Nanobody substitutions against a Chloroflexota lipoyl-binding domain

The target was a lipoyl-binding domain-containing protein from Chloroflexota.

Target sequence: MIISPMPGVIMDIAVKPGDKVEVKQPICALEAMKMKNIIRSNREGVVASVEVSDGQRVPYGAVIIRFA

Starting nanobody, numbered sequentially like the target: QVQLVESGGGLVQAGDSLRLSCAASGRTDSLKAMAWFRQAPGKEREFVAAINLSIEATYYADSVRGRFTISKDNAKNTVNLRMNSLKSEDTAIYYCAASSRFSVSLYDKLEGYNYWGQGTQVTVSS

Predicted complex (target, then binder):
Amino acid sequence: MIISPMPGVIMDIAVKPGDKVEVKQPICALEAMKMKNIIRSNREGVVASVEVSDGQRVPYGAVIIRFA
Amino acid sequence: QVQLVESGGGLVQAGDSLRLSCAASGRTDSLKAMAWFRQAPGKEREFVAAINLSIEATYYADSVRGRFTISKDNAKNTVNLRMNSLKSEDTAIYYCAASSRFSVSLYDKLEGYNYWGQGTQVTVSS
């Protein structure tokens, strides 16, 4: 799974269930401390679920996506 | 209010590479997505590749994954399609498409796009 590395607001979700993702592929953006951080996959896989929504505030360690 | 102009099409041999460009003009600051579709003779227009312009996420049809690369040139409002290892089945008219919205459910669908170019012919001979 891909988790949030810090508290922030989710934006620009770029994957859906069934998508193939590759290493370094953008998954979403996370706004923290007025900076937009691009969250990238660290592995290949097929997305099983997206656990967050655009505009959602998340804590450190929140699950963003789960792989099949 | 957005015009798209494709360029770079032509006649090439199987195994060759080709680079297509799509230049956007007009109200381009509102664009969120751009894509390439293609239509072979007697077939329906099909998805090739797309890019989310906000975070530069890229998407590919399975038939071109690993051979084609979509990229954005920020300085020129231009999206490119580099096509490597071309095959005769890649022969088609290639269309650039754009939208003011990016949709994760529609990026590979015709209805996800509201601006279209006139197309550029790519012909791959064996």
């Amino acid at each position: 799974m891909i988790i949030s590395p810090m508290p922030g607001v989710i934006m620009d979700i770029a994957v859906k269930p069934g998508d193939k993702v590759e290493v370094k592929q953008p998954i979403c953006a996370l706004e923290a401390m007025k900076m937009k951080n691009i969250i990238r996959s660290n592995r290949e896989g097929v997305v099983a679920s997206v656990e967050v929504s655009d505009g959602q505030r998340v804590p450190y360690g929140a699950v963003i996506i789960r792989f099949a | 209010q957005v015009q798209l102009v494709e360029s770079g099409g032509g006649l090439v041999q199987a195994g060759d590479s080709l680079r297509l460009s799509c230049a956007a003009s007009g109200r381009t600051d509102s664009l969120k997505a751009m894509a390439w579709f293609r239509q072979a003779p007697g077939k329906e227009r099909e998805f090739v590749a797309a890019i989310n312009l906000s975070i530069e996420a890229t998407y590919y049809a399975d038939s071109v994954r690993g051979r084609f690369t979509i990229s954005k040139d920020n300085a020129k409002n231009t999206v490119n399609l580099r096509m490597n290892s071309l095959k005769s089945e890649d022969t088609a008219i290639y269309y650039c498409a754009a939208s003011s919205r990016f949709s994760v459910s529609l990026y590979d669908k015709l209805e996800g796009y509201n601006y279209w170019g006139q197309g550029t012919q790519v012909t791959v001979s064996s």

All structures and binding outcomes here were predicted by computation, and none was measured in an assay.

The first design, Glu56Asn/Val104Ile, was predicted to be harmful relative to the starting nanobody, which served as the reference. Glu56 in CDR2 had only grazed the target's Pro26, but Val104 in CDR3 had packed against the target's Val15 and Lys16 and made a backbone hydrogen bond to Lys16. The variant could not be placed on the target with confidence, and either substitution may have been responsible.

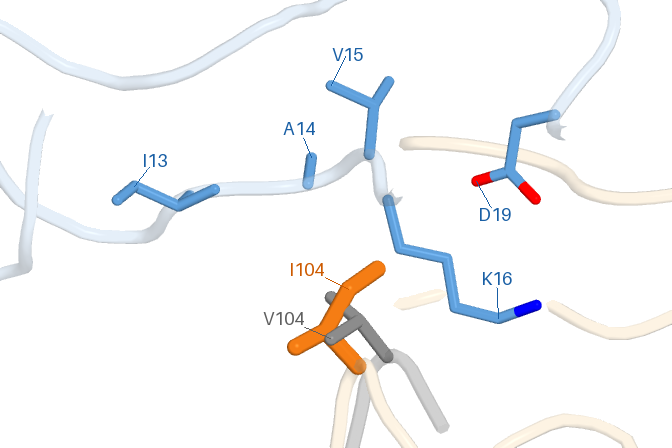
Val104Ile is shown near target Val15 and Lys16, with the old side chain in gray, the new one in orange and target residues in blue. Throughout, dashed lines are the polar contacts of just the one model drawn; the text counts only contacts that most of the models share.

Asn52His/Tyr107Trp was predicted to be helpful and became the reference. In CDR2, Asn52 had just brushed target Ala14, whereas histidine packed against target Asp12. In CDR3, tryptophan gave up the hydrogen bonds from Tyr107 to target Lys16 and Asp19, retaining only a light touch. The new Asp12 contact may have outweighed that loss, although neither substitution was tested alone.

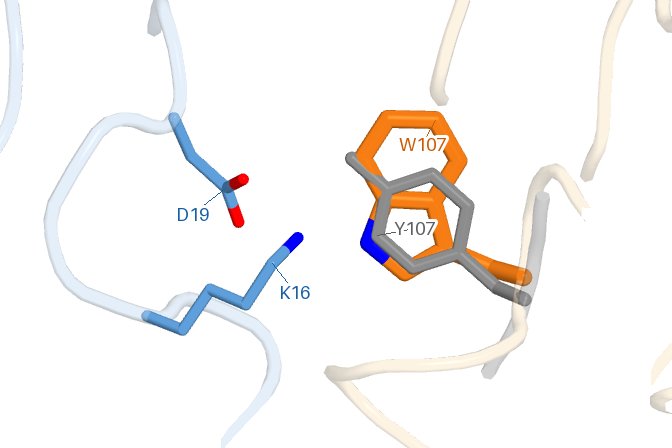
Tyr107Trp is shown beside target Lys16 and Asp19.

On its own, Val104Arg was predicted to be very harmful. Valine had rested on target Ala14, Val15 and Lys16, and with arginine no reliable binding pose emerged. A long, positively charged side chain beside the target's lysine may have been hard to accommodate in this version of the nanobody.

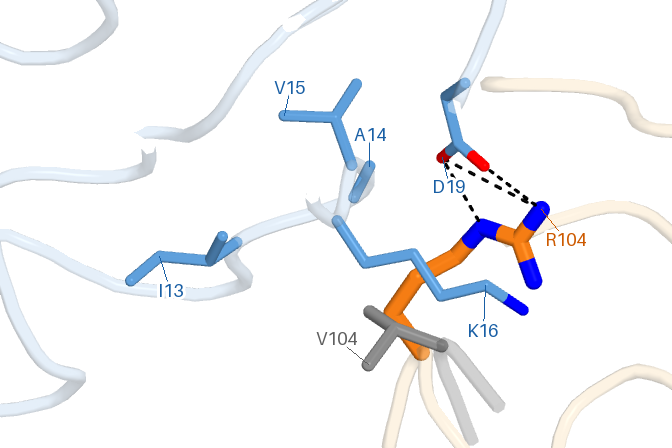
Val104Arg is shown with target Ala14, Val15, Lys16 and Asp19.

Ile55Pro was also predicted to be very harmful. Ile55 in CDR2 had lain against target Asp12, Pro26, Cys28 and Ile38, a mostly nonpolar patch, and the variant had no dependable placement. Proline has less reach and restricts the backbone, so it probably could not cover the same surface.

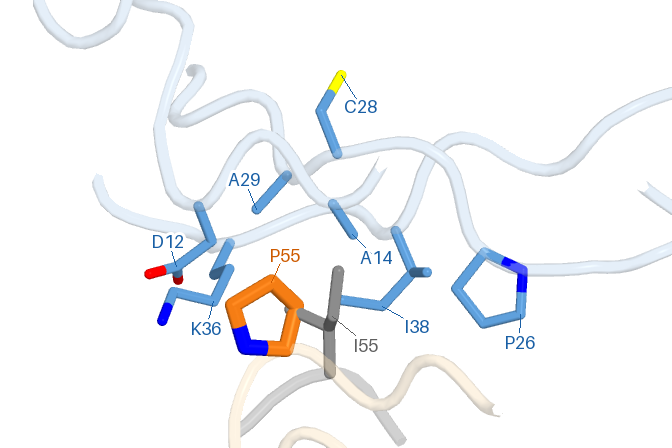
Ile55Pro, overlaid on the reference pose, is shown near target Pro26, Cys28 and Ile38.

The prediction for Ser100Glu/Arg101Glu/Val104Gly/Asp108Glu, all in CDR3, was strongly harmful. Of the replaced residues, only Val104 had held steady contact with the target, and the new complex was too uncertain to interpret. Glycine removed a packing side chain while the loop became more negative, which may have been unfavorable near the target's Asp12 and Asp19.

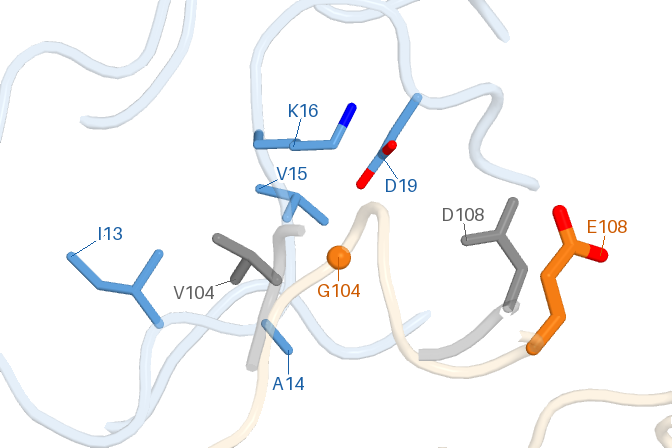
Val104Gly and Asp108Glu are shown with the target stretch from Ile13 to Lys16, and Asp19.

Ser54Tyr was predicted to be harmful. Serine, in CDR2, had formed hydrogen bonds with target Asp12 and Lys36, and tyrosine replaced these with packing on Lys36. The nanobody's Lys32 gained a salt bridge to Asp12, while its Ile55 lost contact with that residue. In this setting, the gains apparently did not make up for the losses.

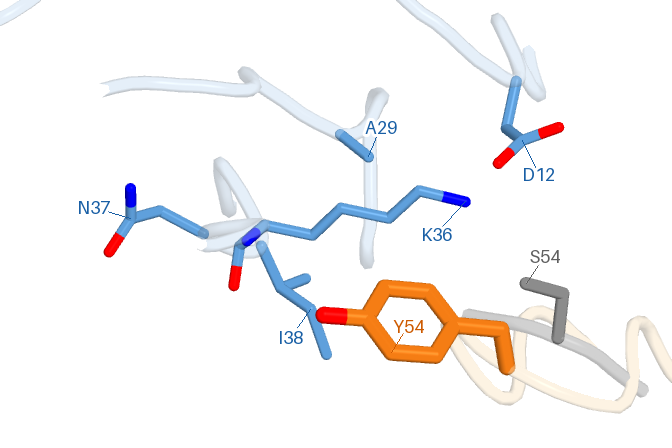
Ser54Tyr is shown near target Asp12, Lys36 and Ile38.

Next came Ile55Lys, which was predicted to be very harmful. Isoleucine's packing gave way to an uncertain pose. Although target Asp12 was nearby, placing a charge against Pro26, Cys28 and Ile38 probably cost more than any attraction could repay.

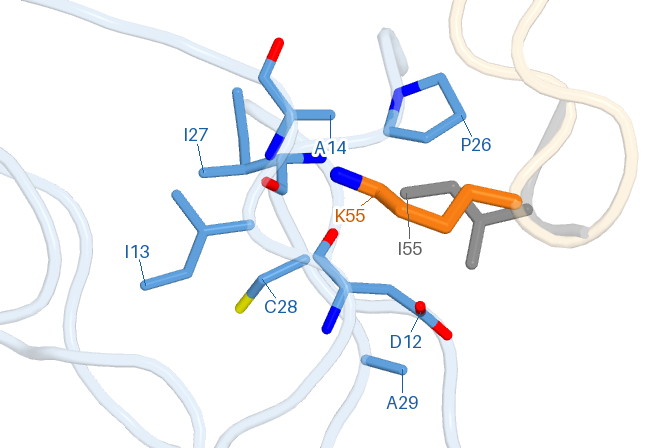
Ile55Lys, overlaid on the reference pose, is shown near target Asp12, Pro26 and Cys28.

Tyr59Val was predicted to be harmless, with no clear gain, so the reference stayed. Tyr59 in CDR2 had packed on target Ala14 and hydrogen-bonded to its backbone, whereas the shorter valine made no lasting contact. The nanobody's Val104 also lost its hold on target Lys16, but its Phe102 gained packing on Ala14. That may have compensated, suggesting that the tyrosine was dispensable.

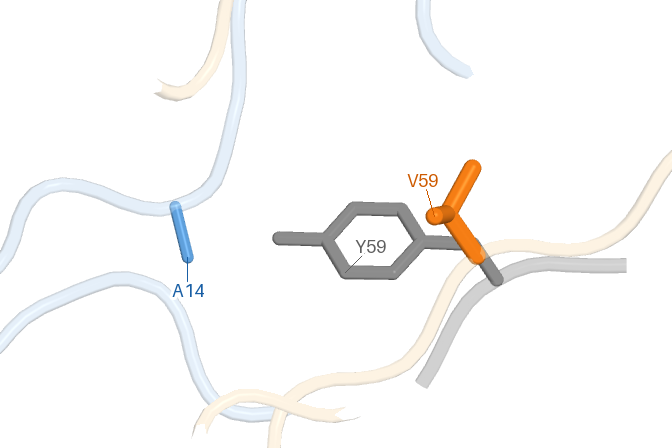
Tyr59Val is shown beside target Ala14.

Together, Ser54Ala/Ala57Asp/Thr58Asn/Trp107Phe were predicted to be harmful, and no convincing pose was found. Alanine removed the hydroxyl that had bonded to target Asp12 and Lys36, and aspartate put a charge where Ala57 of CDR2 had packed on target Pro26. Thr58 and Trp107 had touched the target only lightly, making the first two substitutions likelier, but unproven, causes.

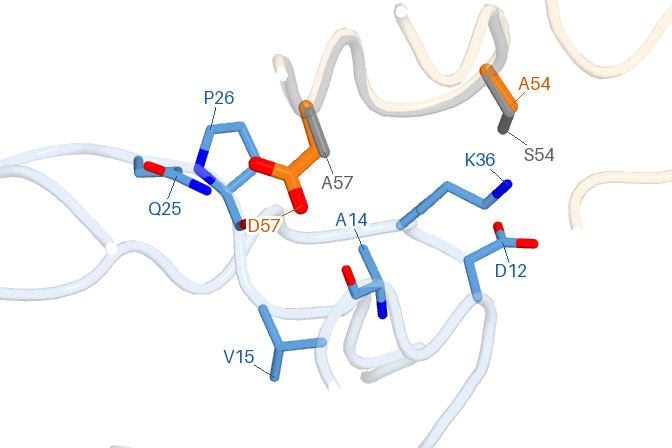
Ala57Asp and Ser54Ala, overlaid on the reference pose, are shown near target Asp12, Pro26 and Lys36.

For the CDR3 pair Phe102Trp/Ser105Gly, the predicted effect was harmful. Phenylalanine had skimmed target Ile13 and Ala14, and tryptophan added a hydrogen bond to the Ile13 backbone. Glycine lost serine's faint contact with target Lys16. Elsewhere, the nanobody's Ile55 left target Cys28 and its Val104 lost the backbone bond to Lys16, so the new hydrogen bond seems to have come at the expense of the wider fit.

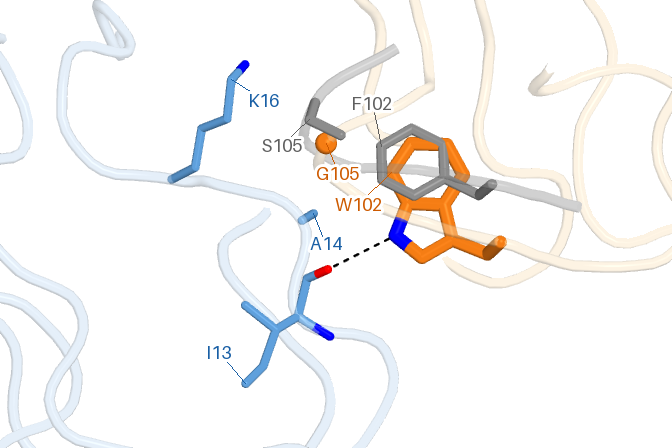
Phe102Trp and Ser105Gly are shown with target Ile13, Ala14 and Lys16.

Ile55Tyr/Ala57Ser/Tyr59Leu/Phe102Ala was predicted to be very harmful, and its placement was unresolved. It put a bulky ring on the target's nonpolar patch and a hydroxyl beside target Pro26, while shortening both aromatic residues near target Ala14. Tyrosine may have been too large at position 55, but its effect could not be separated from the rest.

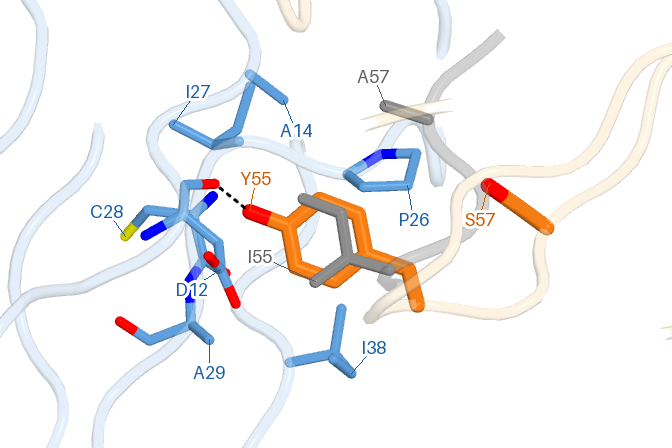
Ile55Tyr and Ala57Ser are shown near target Pro26, Cys28 and Ile38.

Ser54Tyr/Glu56Gly/Tyr59Asn/Val104Arg was predicted to be very helpful and became the new reference. Tyr54 lost serine's bond to target Asp12, but packed on target Lys36 and Ile38 and hydrogen-bonded to the Lys36 backbone. Arg104 kept valine's packing on target Ala14, Val15 and Lys16, lost the backbone bond, and reached target Asp19 to form a salt bridge despite the like charge of Lys16. Gly56, like the glutamate before it, hardly met target Pro26, and Asn59 gave up tyrosine's contacts with Ala14.

Around target Asp12, the nanobody's Lys32 gained packing and a salt bridge, and its His52 gained a hydrogen bond. Its Ile55 lost contact with Asp12, and its Ala57 no longer packed on Pro26. Ser54Tyr and Val104Arg had each been predicted to be harmful alone, so their value depended on context. A flexible glycine and a smaller residue at position 59 may have let the loops settle differently, but no design isolated that effect.

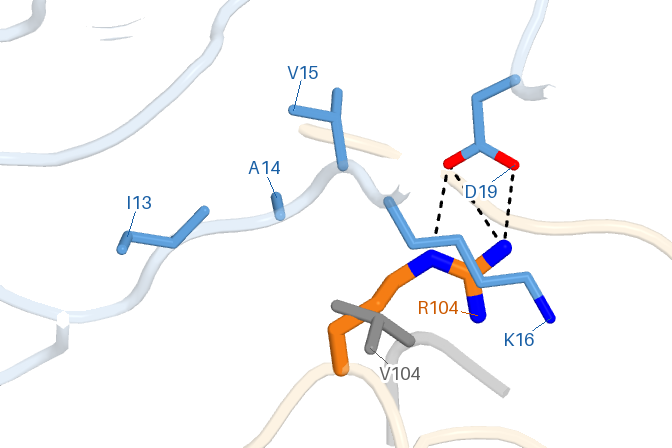
Val104Arg is shown with target Ala14, Val15, Lys16 and Asp19.

Against this reference, His52Ala/Ala57Glu was predicted to be very harmful, leaving no trustworthy pose. Alanine could not reproduce histidine's hydrogen bond and packing with target Asp12. Glutamate brought bulk and charge to a position that had lightly touched the nonpolar target residues Ala14 and Pro26. Either change could explain the decline.

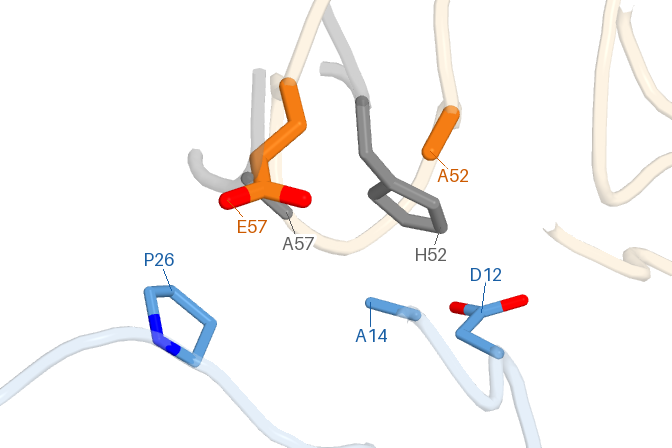
Ala57Glu and His52Ala are shown near target Asp12, Ala14 and Pro26.

A strongly harmful effect was likewise predicted for Gly56Leu/Arg104Pro. Proline still packed on target Ala14 and Val15 but lost arginine's contact with Lys16 and its salt bridge to Asp19. Leucine made no more of target Pro26 than glycine had. The nanobody's Ala57 regained Pro26, but its Lys32 and Phe102 lost packing on target Asp12, and its Tyr54 lost the bond to target Lys36. Both substitutions restrict the backbone more, which may explain why the losses spread.

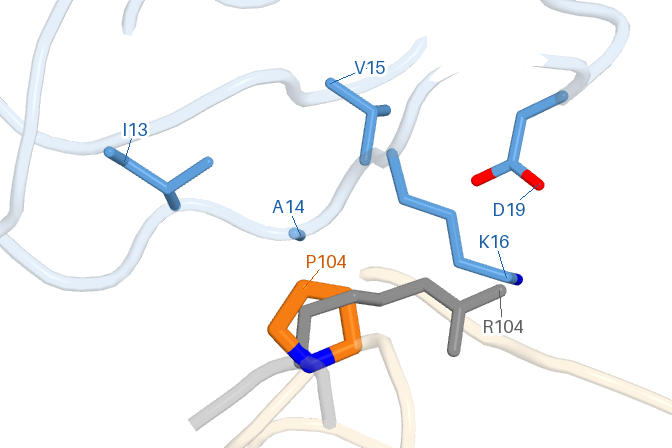
Arg104Pro is shown with target Ala14, Val15, Lys16 and Asp19.

Ile55Leu was predicted to be helpful and was carried forward as the reference. Leucine covered the same target residues as isoleucine: Pro26, Cys28, Ala29 and Ile38. Among its nanobody neighbors, Tyr54 gained packing on Ala29 and Ala57 packed on Pro26 again. Moving the side chain's branch one carbon outward probably let CDR2 sit more snugly while staying nonpolar.

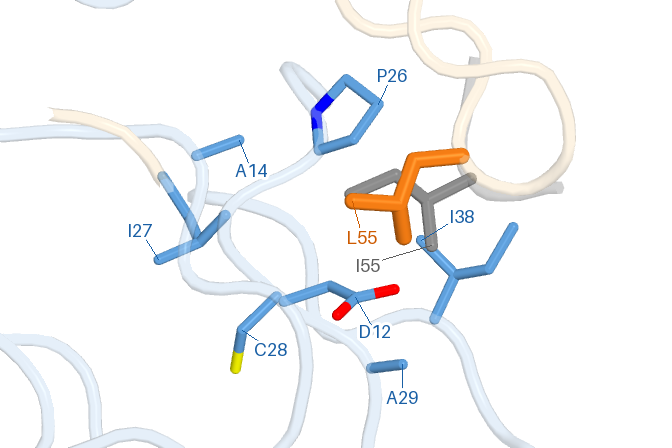
Ile55Leu is shown against target Pro26, Cys28, Ala29 and Ile38.

Tyr54His/Leu55Tyr/Phe102Leu/Arg104Lys was predicted to be very harmful. It changed the residues packing on the target's nonpolar patch, removed the ring lying on target Asp12 and Ala14, and shortened the side chain that reached target Asp19. With no credible pose, the cause could not be assigned, though this was the second unfavorable design containing Tyr55.

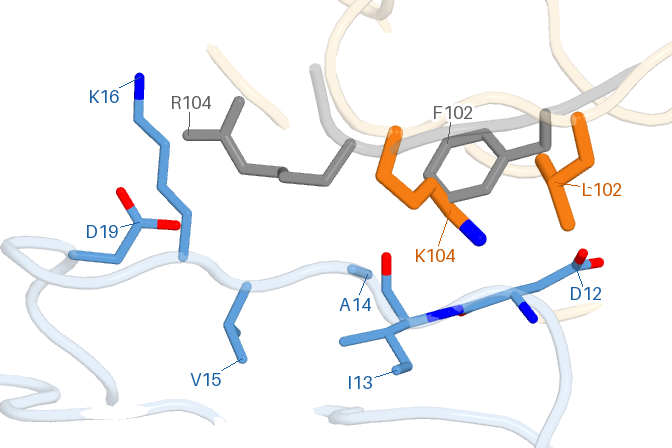
Arg104Lys and Phe102Leu, overlaid on the reference pose, are shown near target Asp12, Ala14, Lys16 and Asp19.

The best design overall carried Asn52His/Ser54Tyr/Ile55Leu/Glu56Gly/Tyr59Asn/Val104Arg/Tyr107Trp. It was predicted to bind far better than the starting nanobody, with a confidently modelled interface.

Its sequence was: QVQLVESGGGLVQAGDSLRLSCAASGRTDSLKAMAWFRQAPGKEREFVAAIHLYLGATNYADSVRGRFTISKDNAKNTVNLRMNSLKSEDTAIYYCAASSRFSRSLWDKLEGYNYWGQGTQVTVSS

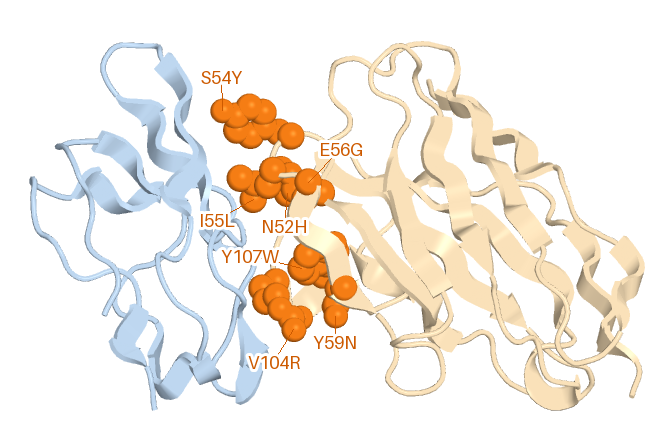
The whole final complex is shown with the target in pale blue, the nanobody in pale orange and the substituted side chains as orange spheres.

The predictions favored a medium-sized aliphatic residue at nanobody position 55, with leucine the best of those tried, on the target's Pro26, Cys28, Ala29 and Ile38. Beside it, they favored a small nonpolar Ala57 against Pro26. The target's Asp12 was best served by a hydrogen bond from His52 and a salt bridge from Lys32 in CDR1, while the nanobody's aromatic Phe102 and Trp107 covered target Ala14. Tyr54 against target Lys36 and Ile38, and Arg104 reaching across to target Asp19, were favored only when introduced together with Gly56 and Asn59.

The predictions disfavored proline or lysine at nanobody position 55. Less conclusively, since these came in combinations, they also disfavored tyrosine there, acidic residues at 57, alanine at 52, and glycine or proline at 104. Throughout, a new hydrogen bond or salt bridge was no guarantee of better predicted binding when neighboring contacts were lost.